Side-chain changes in an antibody Fv against a Xanthomonas dehydratase

The target was a dehydratase from Xanthomonas, possibly a single domain of it.

Target sequence: MVPGVVVLDHVLQAVEAAHGPRAAMRLPQVKFVQPLLPGQTASVTLDGAGPRWRFRVQRADDLLVSGELVAEAAP

Starting Fv, numbered sequentially along each chain: VH: EVQLQQSGAEVVRSGASVKLSCTASGFTYKSPAIHWVKQRPEKGLEWIGWIIHNVLLAYVPKFQGKATMTADTSSNTAYLQLSSLTSEDTAVYYCNAVLVEKGKYFEYWGQGTLVTVSA VL: DIVMTQSQKFMSTSVGDRVSITCKASQNIYDSLAWYQQKPGQSPKLMIYSAYGKATGVPDRFTGSGSGTDFTLTISNMQSEDLADYFCQQLVFNPYTFGAGTKLELK

The predicted pose of the binder on its target:
């Protein structure tokens, strides 16, 4: 099982890769629906604009994780 | 010194598949997100998607089914496979690595791989 | 998809000039815009991220401005090495679309 915190760390990395450096990051809502198993790859959908995004992590059509992320731009 | 080395130019038949590689070196503490970008002179730049290790990825919807991204974390190599090739797939394909450390944004580009699809 | 429009395909300029390259988004993209420079035969190079942030190693003469739908890349005191294609990219909604580019040329 890939730990949920590892999956979330990669979601945060994706936000910074797409939108630039971010200061404090918060996850006001996260729902873990199903685990990601070792060797599996999941897709991420990231919607919204900073400082607030909604994200979904899916393996094919199966939802694994969903939530909201809030991050301020770095000074 | 950070480097992204891409595989060599490809000439492939219409209808075939091709697999391109992008090997990252010089990163010390984190594996970067690897992005794939397609460039055609008449159509400009098109973002294909990104992959982090072989764990998370995202595709632009029009490239789902056309492109398949994978990665081998032991060799720090990302792969882009293009299937059912047509003349529209003739392009230069770039990988780039994005890393954020201590609030600083780093972006590194590979040299590009020309894919030419022949009849 | 969000359409990114760079209205000037070509711009003639001289060394020392102040150059402004514009980019307009078809809808609000907040500050989530990047500017890239590309010289012939080379890969793109990130110049500006988040509308205003300078990428590492970018000269002070490059500045980004704007928010919402209208954005500008300004080069103060243009240098010969700044002759290139310049592309904007929105980074709010997938697909993260690019503008068609503006090519700087010498008068």
């Amino acid at each position: 099982m890939v730990p949920g915190v590892v999956v979330l760390d990669h979601v945060l990395q994706a936000v910074e890769a797409a939108h630039g450096p971010r200061a404090a990051m918060r996850l006001p809502q996260v729902k873990f629906v199903q685990p990601l198993l070792p060797g599996q790859t999941a897709s991420v959908t990231l919607d919204g604009a900073g400082p607030r995004w909604r994200f979904r992590v899916q393996r094919a059509d199966d939802l694994l994780v969903s939530g909201e992320l809030v991050a301020e731009a770095a000074p | 010194e950070v480097q992204l080395q891409q595989s060599g130019a490809e000439v492939v038949r219409s209808g075939a598949s091709v697999k391109l590689s992008c090997t990252a070196s010089g990163f010390t503490y984190k594996s970067p997100a690897i992005h794939w970008v397609k460039q055609r002179p008449e159509k400009g730049l098109e973002w294909i998607g990104w992959i982090i290790h072989n764990v998370l990825l995202a595709y632009v919807p029009k490239f789902q089914g056309k492109a398949t991204m994978t990665a081998d974390t032991s060799s720090n190599t990302a792969y882009l496979q293009l299937s059912s090739l047509t003349s529209e797939d003739t392009a230069v394909y770039y990988c780039n690595a994005v890393l954020v450390e201590k609030g600083k944004y780093f972006e590194y580009w590979g040299q590009g791989t020309l894919v030419t699809v022949s009849a | 998809d969000i359409v990114m429009t760079q209205s000037q395909k070509f711009m003639s300029t001289s060394v020392g000039d102040r150059v402004s390259i514009t980019c307009k988004a078809s809808q609000n993209i907040y500050d989530s815009l990047a500017w890239y420079q590309q010289k012939p035969g080379q890969s793109p190079k990130l110049m500006i991220y988040s509308a205003y942030g300078k990428a590492t190693g970018v000269p002070d003469r490059f500045t980004g401005s704007g928010s919402g739908t209208d954005f500008t890349l300004t080069i103060s005191n243009m240098q010969s090495e700044d002759l290139a294609d310049y592309f904007c990219q929105q980074l709010v909604f997938n697909p993260y679309t690019f503008g068609a580019g503006t090519k700087l040329e010498l008068k």

All structures and binding changes were predicted by computation rather than measured.

The first mutant carried VH V55N in CDR-H2, where valine had packed on target H10 and shared a backbone hydrogen bond with A42. As a variant of the starting design, the initial reference, it was predicted to be a weaker binder. It could not be placed confidently on the target; a polar amide may have been a poor substitute for the nonpolar surface against H10.

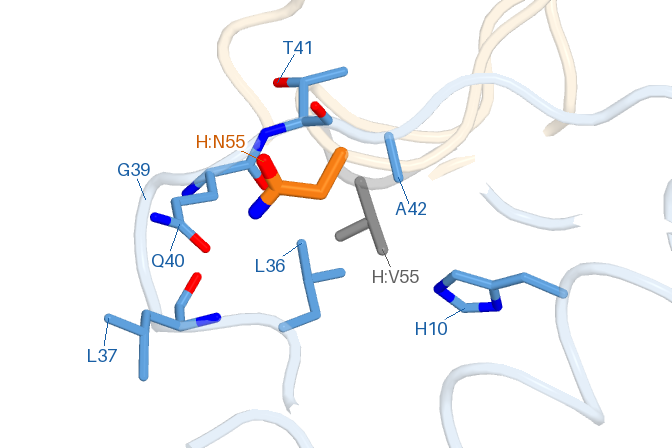
VH V55N laid onto the earlier pose near target H10 and A42, with the old side chain gray, the new orange and target residues blue. Throughout, dashed lines are the polar contacts of just the one model drawn; only those that persist from model to model count as bonds in the text.

VH L57T and A58L came next. L57 had packed on target T41 and S43 and hydrogen-bonded backbone to backbone with A42 and V44, while A58 had grazed V44. Compared with the reference, the pair produced looser predicted binding. No reliable pose emerged, though threonine plausibly covered less of the target strand than leucine.

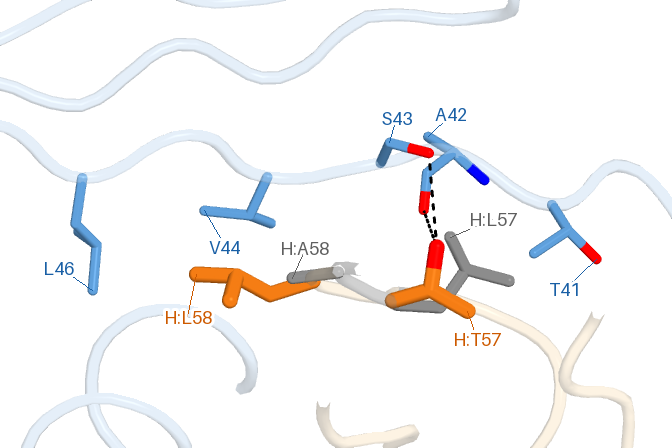
VH L57T and A58L near target T41, S43 and V44.

VH P32A, W50Y and G103T were combined. W50 had rested on target A14 and V44, while P32 had brushed Q13 and G103 had brushed P21. With these in place, the model had the binder underperforming the reference. The pose was uncertain, leaving the loss of tryptophan's broad ring as only one possible cause.

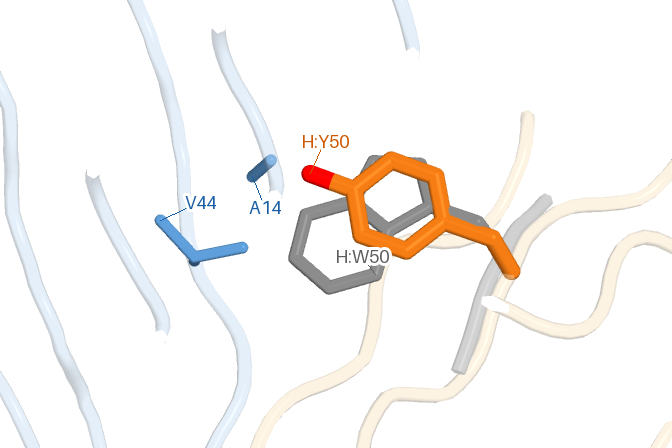
VH W50Y beside target A14 and V44.

Another mutant joined VH P32L to VL Y49L and V92Q. P32 had scarcely met target Q13, framework Y49 had lain on P21, and V92 on A49. Predicted affinity stood below that of the reference. Without a dependable structure, the decline could not be assigned to any one change.

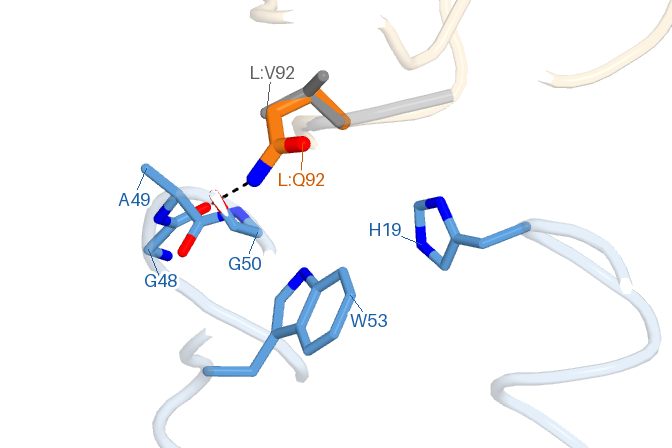
VL V92Q near target H19, G48 and A49.

VH S31K replaced a CDR-H1 serine whose backbone had hydrogen-bonded to target Q13. Predicted binding was about on par with that of the reference, which was retained. Lysine kept the bond, as might be expected of a contact made through the main chain.

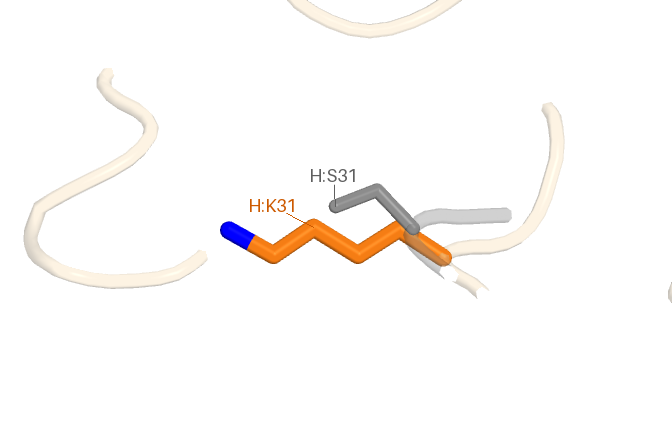
VH S31K, with no target residue close enough to be drawn.

VH V55I was paired with G103L in CDR-H3. V55 had contacted target H10 and A42, and G103 had only skimmed P21. This variant was computed to be a stronger binder and became the reference. I55 preserved the valine's contacts, while L103 packed on P21 and A74. Added nonpolar surface probably helped, although neither change was tested alone.

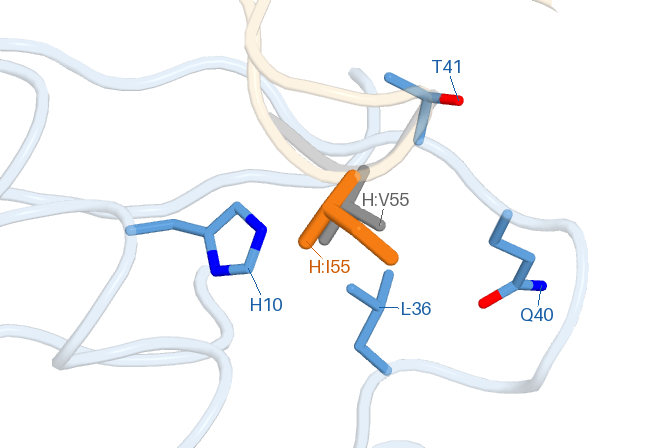
VH V55I beside target H10, L36 and T41.

VL L91R altered a CDR-L3 leucine that, in the current reference, lay only lightly against target A18 and H19. By comparison it produced far tighter predicted binding and was carried forward. Arginine hydrogen-bonded to the backbone of A18. Carbonyls at the end of a helix often lack partners, so a long, positively charged donor plausibly suited this spot.

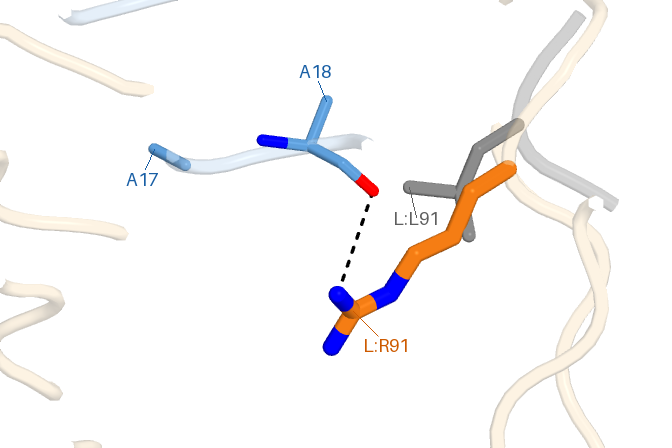
VL L91R beside target A17 and A18.

VH A58L was next combined with VL V92Y; A58 had grazed target V44, and V92 had packed on A49. With both in place, the binder was expected to underperform the reference. L58 made only glancing contact with V44 and T45, while Y92 lay on G48 and A49. These contacts did not explain the decline.

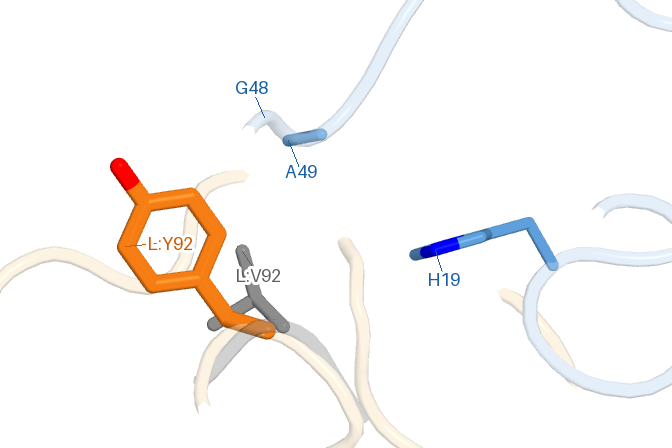
VL V92Y near target H19, G48 and A49.

VH L57S and VL V92A shortened side chains that had packed on target T41 and S43, and on A49, respectively. Modelled affinity fell below that of the reference. S57 kept the backbone bonds to A42 and V44 but lost the packing, and A92 merely brushed H19, G48 and A49. Reduced burial at either site could have been responsible.

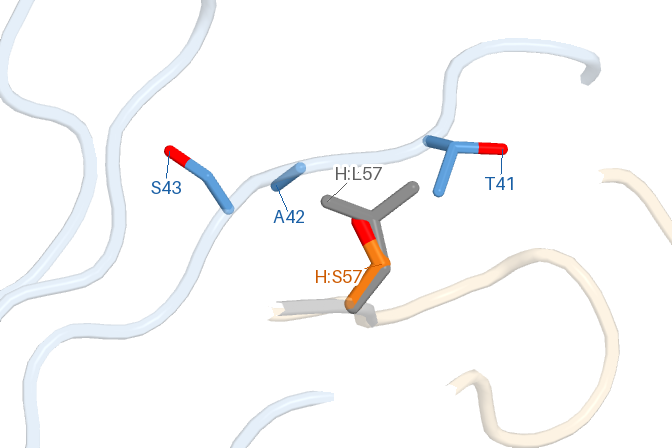
VH L57S beside target T41, A42 and S43.

VH H53R accompanied VL V92Y and Y96L. H53 had packed on and hydrogen-bonded to target H10, V92 had rested on A49, and Y96 on A18. Predicted binding was better than that of the reference, and the mutant took its place. The new side chains packed on the same partners, though R53 lacked the hydrogen bond. Elsewhere VL N94 gained a hydrogen bond to H19 and VL F93 packed on G48, while VL Y30 left A49. CDR-L3 may have settled more favorably, but no single change could be credited.

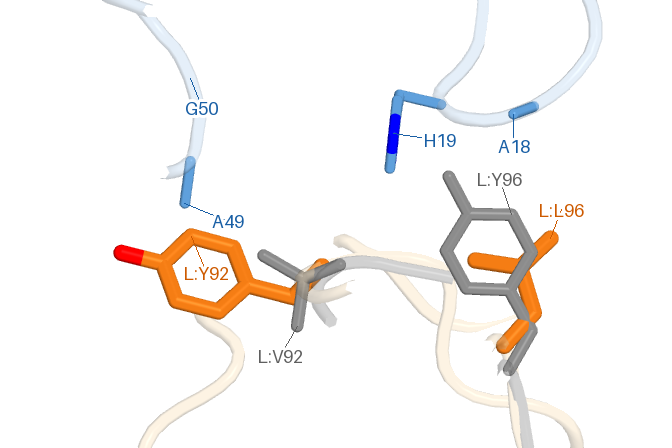
VL V92Y and Y96L near target A18, H19 and A49, with the old binder laid onto the new pose.

VH N54L was tested with VL Y49I. N54 had hydrogen-bonded to target T41 through both backbone and side chain, and Y49 had covered P21. This variant was predicted to be a much weaker binder than the reference. Its placement was unresolved, but leucine could not have supplied the side-chain bond, nor isoleucine an aromatic face for the proline.

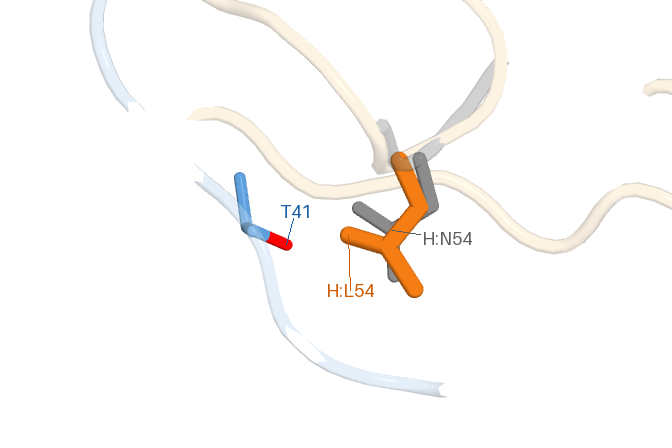
VH N54L beside target T41.

VH I52L and L57T were joined by VL R91Q. I52 had packed on target H10, Q13 and A14, L57 had lain along T41 to V44, and the backbone of R91 now bonded to H19. Compared with the reference, they produced far looser computed binding. L52 lost A14, and T57 lost its packing despite an added hydrogen bond to the A42 backbone. Q91 retained the H19 bond and packed there, but lacked arginine's charge. Any of these losses may have mattered.

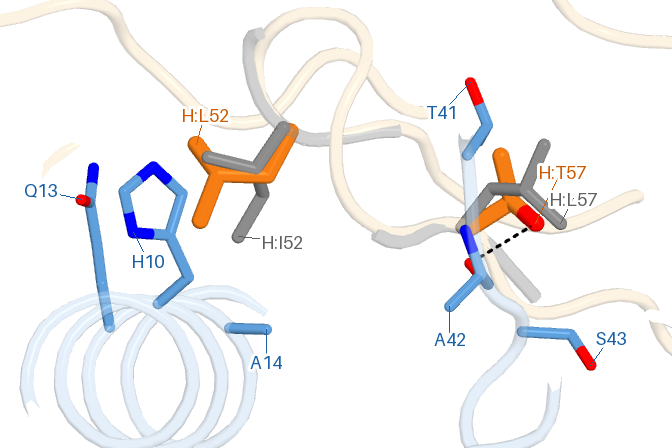
VH L57T and I52L near target H10, Q13, A14 and T41 to S43.

VH K30T, A33N and V100H followed. K30 had leaned on target Q13, A33 had skimmed Q13 and A17, and V100 had packed on E16 and P21. With these in place, the binder was predicted to fall far short of the reference. No trustworthy pose was obtained; larger, more polar residues at 33 and 100 may have crowded the helix.

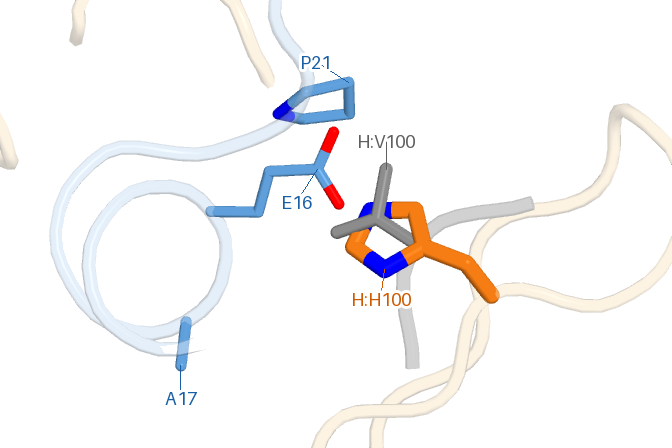
VH V100H near target E16, A17 and P21.

VH H35G, I55L and L56I were made together. H35 had grazed target A17 and A18, I55 had contacted H10 and A42, and L56 had nestled among H10, V11, A42 and V44. Predicted affinity stood far below that of the reference. G35 made no stable contact, and although L55 additionally reached V2 and L36, I56 lost V11 and A42. VH L103 also left A74, VH Y105 stopped packing on A17, and VL N94 lost its H19 bond. Altered branching at 56, or a cavity at 35, may have unsettled the wider interface.

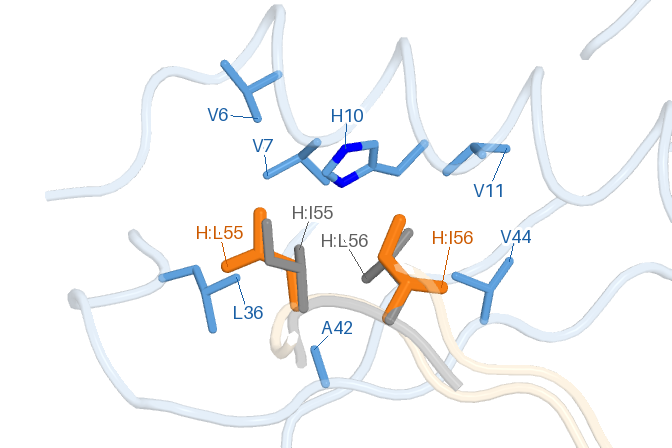
VH L56I and I55L among target H10, V11, L36, A42 and V44.

VH A33S, N54T and L103Y changed residues that had, respectively, brushed target Q13 and A17, hydrogen-bonded to T41, and packed on P21 and A74. Modelled binding was much worse than that of the reference. The complex was too uncertain to reveal why, though threonine may have missed asparagine's bond, or tyrosine proved too bulky.

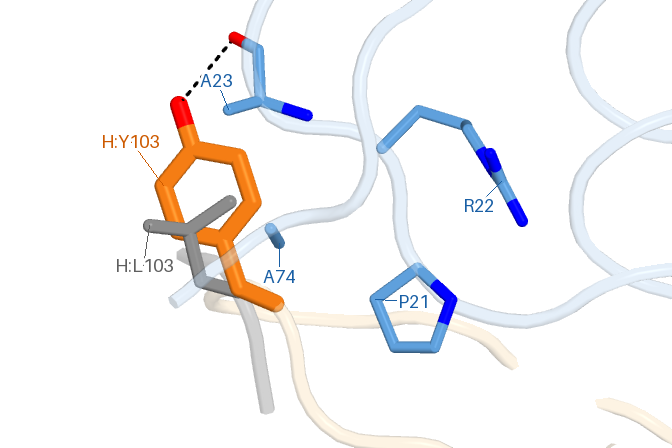
VH L103Y near target P21, R22 and A74.

The best design overall carried VH H53R, V55I and G103L with VL L91R, V92Y and Y96L. Its interface was modelled with confidence, and it was predicted to bind far better than the starting Fv.

Final sequence: VH: EVQLQQSGAEVVRSGASVKLSCTASGFTYKSPAIHWVKQRPEKGLEWIGWIIRNILLAYVPKFQGKATMTADTSSNTAYLQLSSLTSEDTAVYYCNAVLVEKLKYFEYWGQGTLVTVSA VL: DIVMTQSQKFMSTSVGDRVSITCKASQNIYDSLAWYQQKPGQSPKLMIYSAYGKATGVPDRFTGSGSGTDFTLTISNMQSEDLADYFCQQRYFNPLTFGAGTKLELK

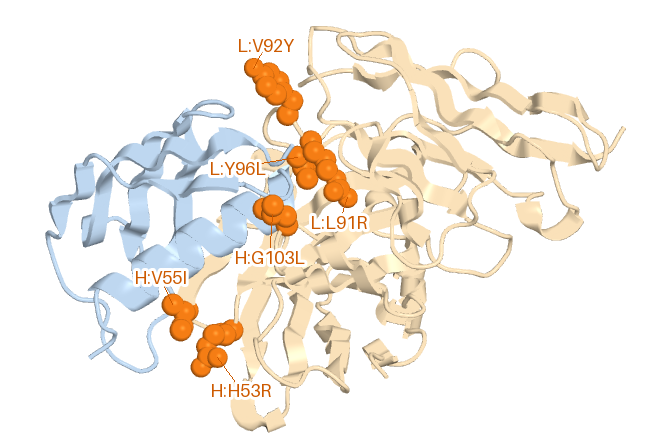
The final complex, with the target pale blue, the binder pale orange and side chains differing from the start as orange spheres.

The predictions favored a CDR-H2 that paired with the backbone of target A42 and V44 and set nonpolar side chains against that strand and the neighboring helix: VH W50, I52, I55, L56 and L57, with the amide of N54 bonding to T41. Around target P21 they favored aliphatic VH V100 and L103 alongside aromatic VH Y105 and VL Y49. The clearest single gain came from arginine at VL 91, near target A18 and H19, while VL 92 favored packing on A49, with tyrosine succeeding in only one combination. VH 31 tolerated lysine. The changes to avoid, mostly judged in combination, were polar residues at VH 55, shorter ones at VH 57, loss of VH N54 or VL Y49, and even swaps between leucine and isoleucine at VH 52 and 56.